# Design review: an antibody Fv against a TraR/DksA zinc finger protein

The target is a TraR/DksA C4-type zinc finger protein from Candidatus Daviesbacteria.

Target sequence: MDQQPSSGDPLNTLEKNLVTQLSQVKKQLEKLEHNDLLEQETLPEVIELGSFAWEADVRSGNQAVKANLMRIYLKIKDCLIKLKKGTYGLCEKCHKNISLERLAVLPTASTCAVCF

Starting Fv: VH: EVQLLESGGGLVQPGGSLRLSCAASGFTLIDHVINWVRQAPGKGLEWVSSINLRLGRTYYADSLKGRFTISRDNSKNTLYLQMNSLRAEDTAVYYCARATQQGLEIWGQGTLVTVSS VL: QSVLTQPPSASGTPGQRVTISCTGTSSLILDIDDVSWYQQLPGTAPKLLIYGSTYRPSGVPNRFSGSKSGTSASLAISGLRSEDFADYYCGTSDVLRLAEVFGGGTRLEIK

This is the structural model for those sequences.
């Protein structure tokens, strides 16, 4: 008996939202990489000891923001892969279902509350 | 032994339709993700579509949406790729392949579709 | 606009080592994750050679290895043999487009 996918599947809405969020995070990461290149090219023009210390602090802050955005990007990407593979909502450690309550609050959760 | 067998290829005129089959043996299709991948003569691999049978979800290459649809017959352990409004650029060998955590691990032998006037 | 780029050909002599690259574009600089490699011998269906960027399925000789760095992945084949004459494809998921993507393929010649 032929079966067609349901158009009203709640996972369709989650998938679309995650794609949108992934695109937004990717654009922010690309913006930070571009700004790093521009700041690196312009900041050496200022030749004072304090100017070099300030440049190091700015770069450290950008790297921390970039690292956090990368973490978020990778979590969303992993979730989308799991949706396609059919493993979304399964704990990576124990392979049991992650509770609906936990997924409602944290849709990208990869482990259940017990294995967290 | 786990196998996939494609069938239904052949010669068809532009604008025509064709239905390919992907029959599974040694495992039950409902528990798996199956992909259609095609390869034009002398060209590389091109993903066509996927069906996540456990979730009942389908995915298609953007350029093919609206012309190709996946369906299934669980009693025959068979997937179908319905191809409509065929064009010369759809000429290819069409493979079905079972996805696992390790990628596309099990492939059929392919079936040739030729779209020509 | 995201594609995986492979060199169209590569060559080596028996016993040598060859490396085939698979590179995402700058628009995909963050999109390459787990990469699979497929070997297609002449006239046959593709065969999975590497998954998860670095792992070999059972039955694949250890002279095949995979690696990933940044937006690039590589397949290395050491101890080249005449039976390694094939087309090699990398593949990954393009999650923004909800699609699977293959590289254009690399024809490996053994001289």
């Amino acid at each position: 008996m032929d079966q067609q996918p349901s158009s009203g599947d709640p996972l369709n809405t989650l998938e679309k939202n995650l794609v949108t969020q992934l695109s937004q995070v990717k654009k922010q990461l690309e913006k930070l990489e571009h700004n790093d290149l521009l700041e690196q090219e312009t900041l050496p023009e200022v030749i004072e000891l304090g100017s070099f210390a300030w440049e190091a602090d700015v770069r450290s802050g950008n790297q921390a923001v970039k690292a956090n955005l990368m973490r978020i990007y990778l979590k969303i990407k992993d979730c989308l892969i799991k949706l396609k593979k059919g493993t979304y909502g399964l704990c990576e450690k124990c392979h049991k279902n992650i509770s609906l309550e936990r997924l409602a609050v944290l849709p990208t959760a990869s482990t259940c509350a017990v294995c967290f | 032994e786990v196998q996939l067998l494609e069938s239904g290829g052949g010669l068809v005129q532009p604008g025509g339709s064709l239905r390919l089959s992907c029959a599974a043996s040694g495992f039950t299709l409902i528990d798996h993700v199956i992909n259609w991948v095609r390869q034009a003569p002398g060209k590389g691999l091109e993903w066509v579509s996927s069906i996540n049978l456990r979730l009942g979800r389908t995915y298609y290459a953007d350029s093919l949406k609206g012309r190709f649809t996946i369906s299934r017959d669980n009693s025959k352990n068979t997937l179908y790729l319905q191809m409509n409004s065929l064009r010369a650029e759809d000429t290819a060998v069409y493979y079905c392949a079972r996805a696992t955590q390790q990628g596309l691990e099990i492939w059929g032998q392919g079936t040739l579709v030729t779209v020509s006037s | 606009q995201s594609v995986l780029t492979q060199p169209p050909s590569a060559s080596g002599t028996p016993g040598q080592r060859v490396t085939i690259s698979c590179t995402g574009t700058s628009s995909l600089i963050l999109d390459i994750d787990d990469v699979s490699w497929y070997q297609q011998l002449p006239g046959t269906a593709p065969k999975l050679l590497i998954y998860g960027s670095t792992y070999r399925p059972s039955g694949v000789p250890n002279r095949f290895s995979g690696s990933k760095s940044g937006t690039s992945a590589s397949l290395a084949i050491s101890g080249l043999r005449s039976e390694d004459f094939a087309d090699y494809y990398c593949g990954t998921s393009d999650v923004l487009r909800l699609a699977e993507v293959f590289g254009g393929g690399t024809r490996l010649e053994i001289k």

The site is mostly helical. One stretch contributes L11, E15, V19, L22 and K26, and another runs from M70 through K77, L80 and I81 to K84 and K85, followed by a loop beginning at G86.

Binder residues carry HC or LC for the heavy or light chain, and residues without a prefix are the target's. Numbering is sequential along each chain. All structures and binding changes here are computed predictions, not measurements. Each variant is built on the parent sequence, meaning the best design up to that point.

## CDR-L1 and CDR-H2

LC I29N changes a CDR-L1 isoleucine that has no stable contact with the target. The change is worth a look because it doesn't move predicted binding, and the parent sequence stays. The asparagine finds no partner either. HC R57 leaves L11 and LC D31 loses its salt bridge to K26, apparently at little cost.

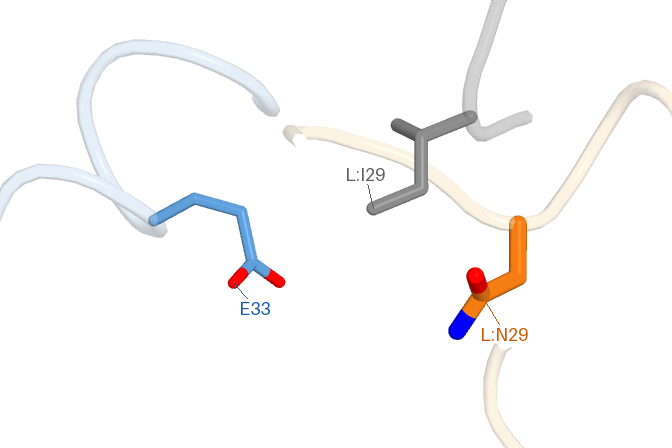
LC I29N near target E33, with the old side chain in gray, the new one in orange and target residues in blue. In every panel, a dashed line is a polar contact in that particular model; only those that persist from model to model count as bonds in the text.

HC Y59S replaces a CDR-H2 tyrosine that hydrogen bonds to E15 and lies against both E15 and K84. Relative to the parent sequence, it seems to disfavor complex formation in the model, and it is dropped. The variant cannot be placed reliably on the target. Serine is probably too short to supply either the packing or the hydrogen bond.

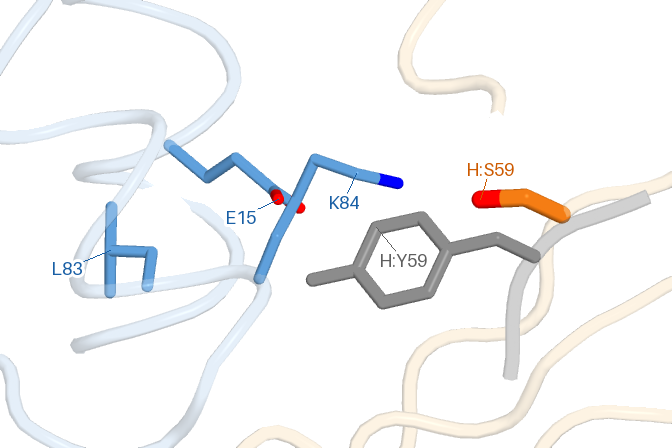
HC Y59S with target E15, L83 and K84.

LC V35F enlarges a CDR-L1 valine that makes no lasting target contact. Introducing it increases predicted affinity, and it joins the parent sequence. The phenylalanine also stays off the target, but HC V33 now meets K84, HC R54 hydrogen bonds to the Y88 backbone, and HC R57 rests against E15. The benefit looks indirect, perhaps from packing within the Fv that adjusts its loops.

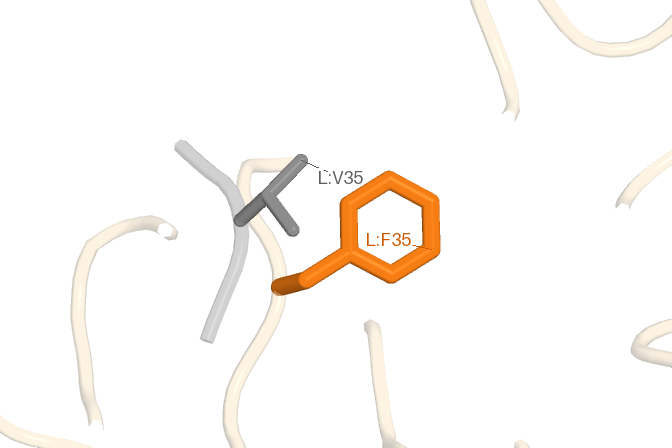
LC V35F, with no target residue near enough to draw.

LC D33H replaces a CDR-L1 aspartate that now sits against I81 and forms a salt bridge with K85. With this change, predicted binding comes out far weaker, so the aspartate stays. Histidine holds no steady contact, and the heavy chain loses contacts with L83 and K84, although HC R57 gains a salt bridge to D9. A mostly neutral ring is likely a poor substitute for an acid among these lysines.

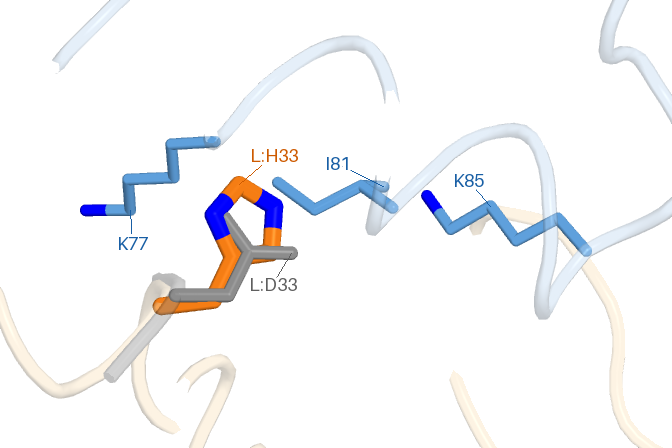
LC D33H with target K77, I81 and K85.

HC R54N shortens the CDR-H2 arginine that hydrogen bonds to the Y88 backbone. The modelled interaction with the target is essentially unaffected, and the change is not kept. Asparagine makes no stable contact, the pose shifts, and some contacts with K84 lapse. The arginine's bond to the target loop appears dispensable.

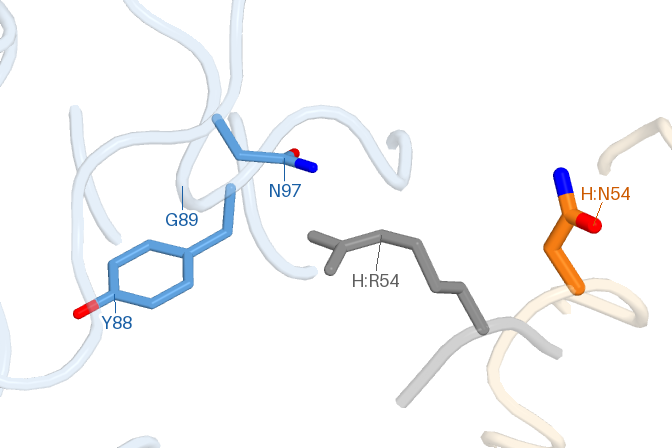
HC R54N with target Y88, G89 and N97.

## CDR-L3 and CDR-H2 across the helices

LC V95I adds a carbon to a CDR-L3 valine nestled among L22, K77, L80 and I81. It merits attention because it impairs predicted binding, and valine is retained. Isoleucine keeps K77, L80 and I81 but loses L22, while HC L55 comes off L11. The longer branch may fit this hydrophobic patch less well.

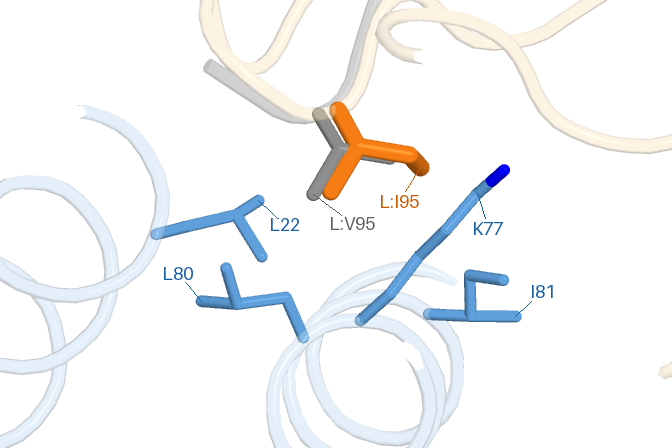
LC V95I with target L22, K77, L80 and I81.

HC Y59F removes only the hydroxyl from the tyrosine that bonds to E15 and presses against E15 and K84. Compared with the parent sequence, it is predicted to disfavor the complex strongly and is set aside. No dependable pose emerges. Since the ring remains, the result suggests that the hydroxyl and its bond to E15 matter.

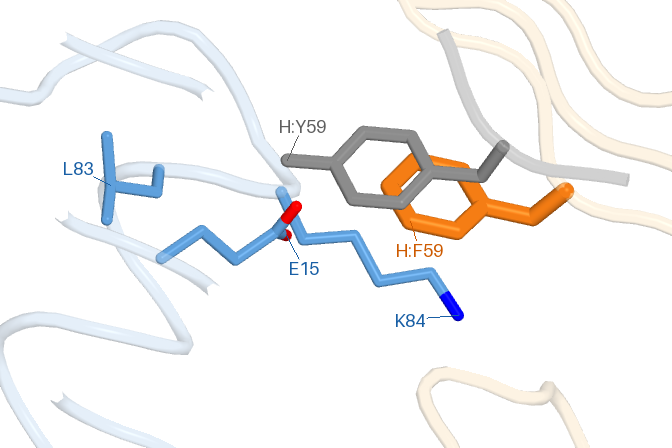
HC Y59F with target E15, L83 and K84.

LC E100Q neutralizes a CDR-L3 glutamate that lies along K84 and forms a salt bridge with it. Introducing the amide sharply decreases predicted affinity, and the parent sequence stands. The model settles on no clear binding pose. Glutamine is nearly the same size as glutamate, so the missing charge is the likely cause.

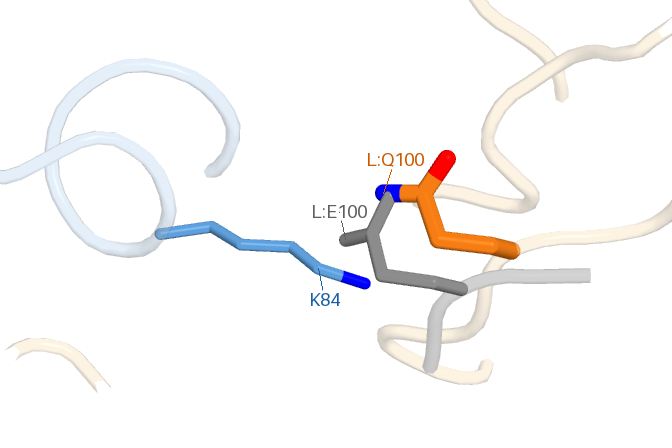
LC E100Q with target K84.

LC L98F puts an aromatic ring in place of a CDR-L3 leucine that touches E15 and V19. With it, computed binding comes out weaker, and leucine stays. The ring contacts L83 and K84 instead, and LC S93 also meets K84. HC S50 loses its hydrogen bond to K84, and HC Y59 its packing against E15 and K84, which suggests that the ring crowds the heavy chain.

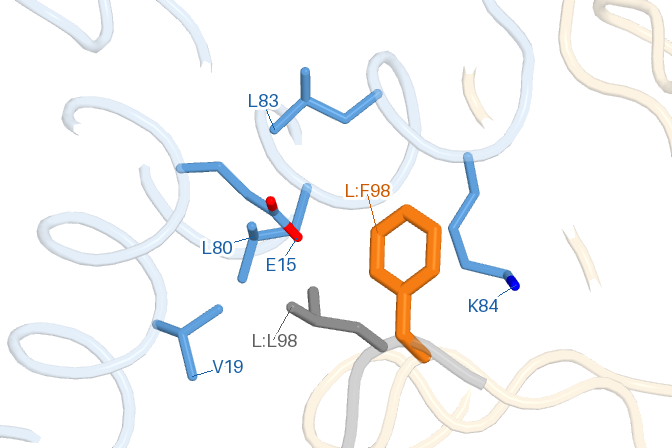
LC L98F with target E15, V19, L80, L83 and K84.

LC V95D places an acid where valine contacts L22, K77, L80 and I81. The predicted interaction suffers badly, and the variant is dropped. Aspartate forms a salt bridge with K77 but gives up L22, L80 and I81. The pose shifts, breaking heavy chain hydrogen bonds to L83 and K84. An ion pair apparently cannot repay the lost hydrophobic fit.

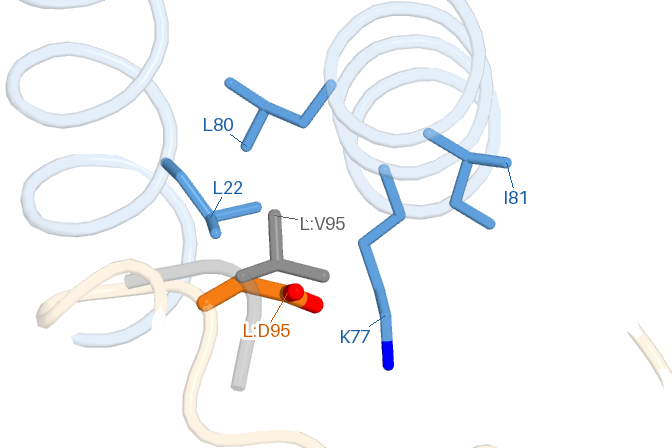
LC V95D with target L22, K77, L80 and I81.

HC Y59K swaps the tyrosine between E15 and K84 for a flexible, positive side chain. It is instructive because it greatly impairs predicted binding, and it is not adopted. There is no trustworthy pose to inspect. Lysine could in principle pair with E15, but it might also repel K84, and like serine and phenylalanine it lacks the combination of ring and hydroxyl.

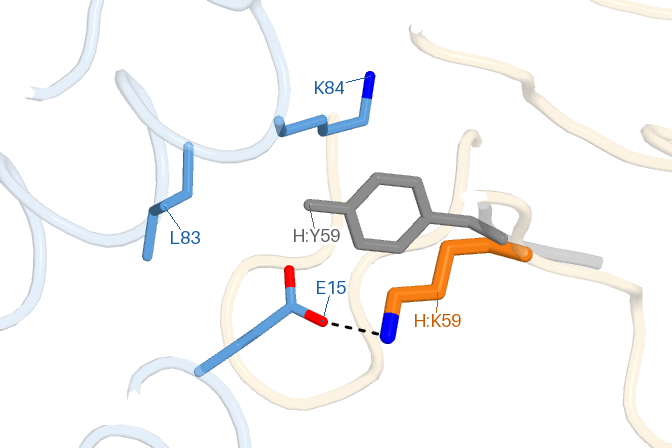
HC Y59K with target E15, L83 and K84.

## Around K84, K85 and the adjoining loop

HC R54G removes the side chain that reaches the Y88 backbone. Relative to the parent sequence, it seems to leave modelled complex formation unaffected, and arginine remains. Glycine has no stable contact, but its neighbors rearrange: HC N52 trades the backbone of L83 for that of K85, and HC L55 trades L11 for G86. As with asparagine, the position looks tolerant.

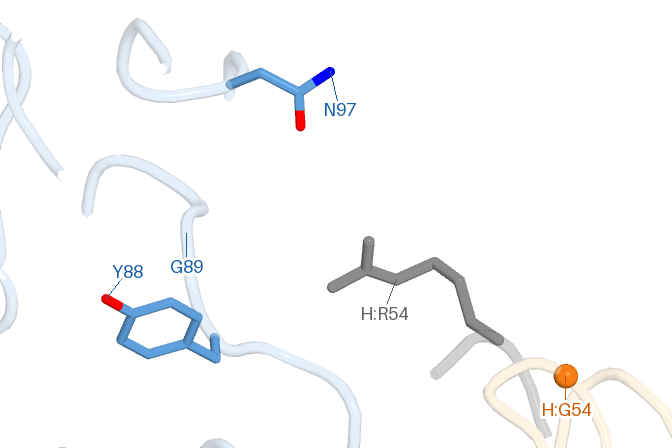
HC R54G with target Y88, G89 and N97.

HC V33A trims a CDR-H1 valine that touches K84 and K85. Introducing it raises predicted affinity, and it is carried forward with LC V35F. Alanine keeps only K85, while HC N52 gains a hydrogen bond to the K84 backbone and settles against K85 and G86. HC S50 loses its bond to K84, and HC R57 its packing against E15. The smaller residue may let CDR-H2 approach the end of the helix.

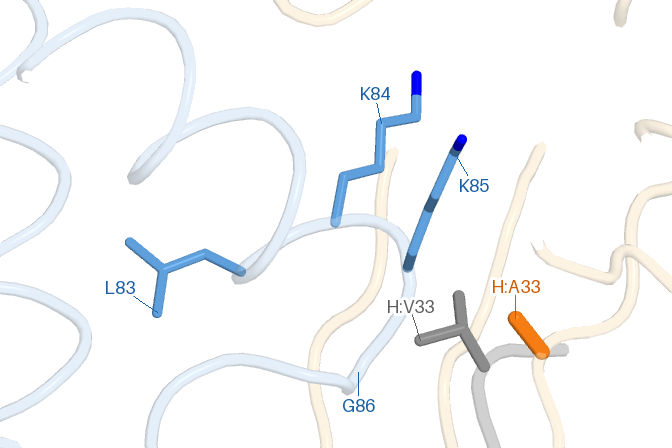
HC V33A with target L83, K84, K85 and G86.

LC E100Q, now in the parent sequence containing HC V33A, again replaces the glutamate that lies against K84 and pairs with its charge. Predicted binding comes out far weaker, and glutamate stays. The pose is again uncertain. The same result in both backgrounds supports a central role for this salt bridge.

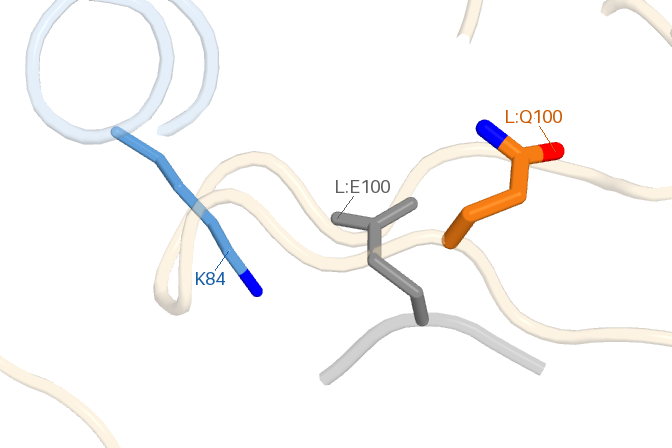
LC E100Q laid onto the earlier design's pose, with target K84.

LC A99D adds an acid in CDR-L3, where alanine only grazes K84. The modelled interaction suffers heavily, and the change is discarded. Aspartate also just brushes K84. LC D33 gains a salt bridge to K85, but HC N52 loses contacts with K84 and K85, and HC R54 its bond to the G86 backbone. The local contacts do not explain so large a loss, though an unpaired charge beside LC E100 could unsettle the loop.

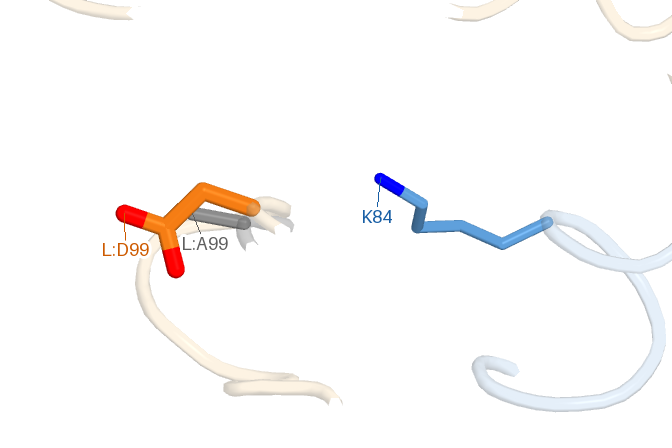
LC A99D with target K84.

HC A99D makes the same substitution in CDR-H3, at an alanine with no regular target contact. It is worth examining because it improves predicted binding, and it enters the parent sequence. This aspartate lies against K85 and forms a salt bridge with it. HC W47 and HC S50 engage K84 and HC R57 meets L83, while LC L30 lets go of K26 and K77 and LC L98 loses a backbone bond to K84. The acid probably helps because it is positioned to reach a lysine.

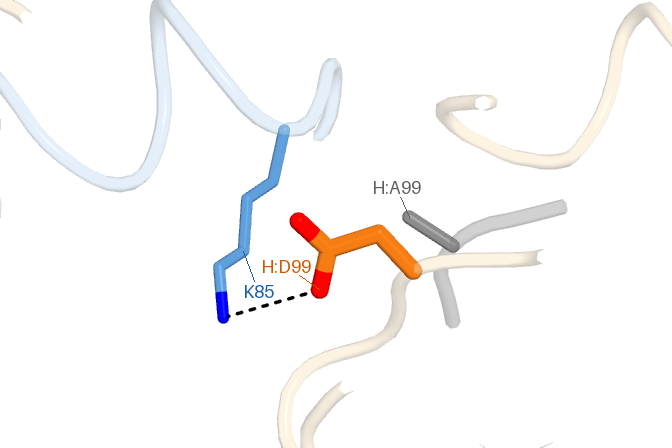
HC A99D with target K85.

## CDR-L1 beside K26

LC L28G strips the side chain from a CDR-L1 leucine that only skims K26. Introducing it leaves predicted affinity about unchanged, and the parent sequence is kept. Glycine remains at the fringe of K26, and HC D99 loses its packing against K85. The leucine seems to contribute little.

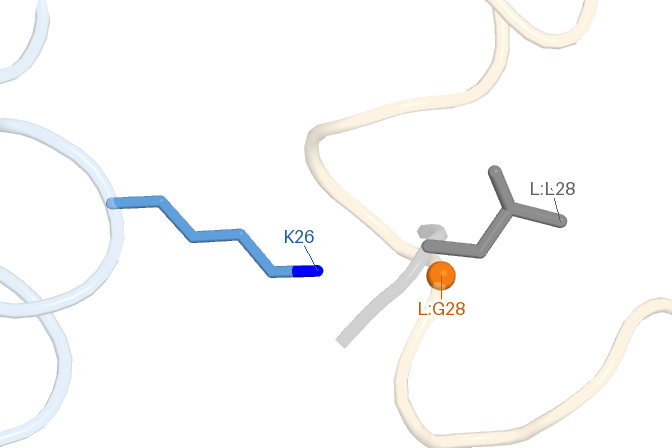
LC L28G with target K26.

## The whole interface

The best design combines LC V35F, HC V33A and HC A99D. It is predicted to bind far better than the starting Fv, and its interface is modelled with confidence.

Final Fv: VH: EVQLLESGGGLVQPGGSLRLSCAASGFTLIDHAINWVRQAPGKGLEWVSSINLRLGRTYYADSLKGRFTISRDNSKNTLYLQMNSLRAEDTAVYYCARDTQQGLEIWGQGTLVTVSS VL: QSVLTQPPSASGTPGQRVTISCTGTSSLILDIDDFSWYQQLPGTAPKLLIYGSTYRPSGVPNRFSGSKSGTSASLAISGLRSEDFADYYCGTSDVLRLAEVFGGGTRLEIK

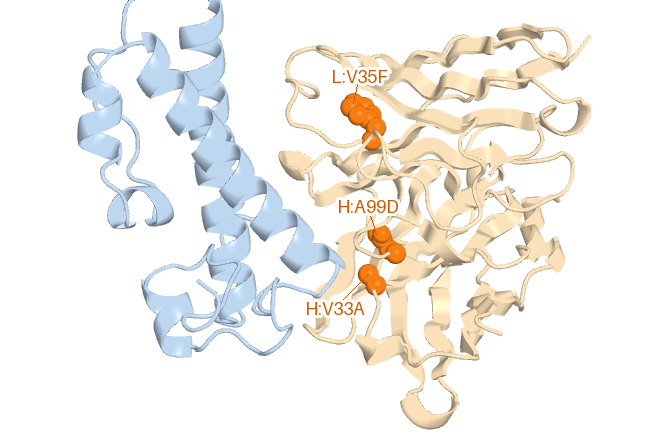
The final complex, with the target in pale blue, the binder in pale orange and side chains that differ from the start as orange spheres.

The predictions favor acids placed where they can pair with the target's lysines: LC E100 with K84, HC D99 with K85, and LC D33 with K77 or K85, depending on the background. They also favor tyrosine at HC 59, offering a ring to E15 and K84 and a hydroxyl to E15. Across the helices they prefer aliphatic residues of the right size, with valine at LC 95 against L22, L80 and I81, and leucine at LC 98 against V19.

Alanine at HC 33 and phenylalanine at LC 35 are each preferred to valine, probably through their effects on other residues. HC 54, LC 28 and LC 29 tolerate the changes tried, without a predicted gain. The predictions argue against neutralizing LC D33 or LC E100, replacing HC Y59, or enlarging LC V95 or LC L98. They also disfavor aspartate at LC 95 and LC 99, so a nearby lysine is not enough reason to add an acid.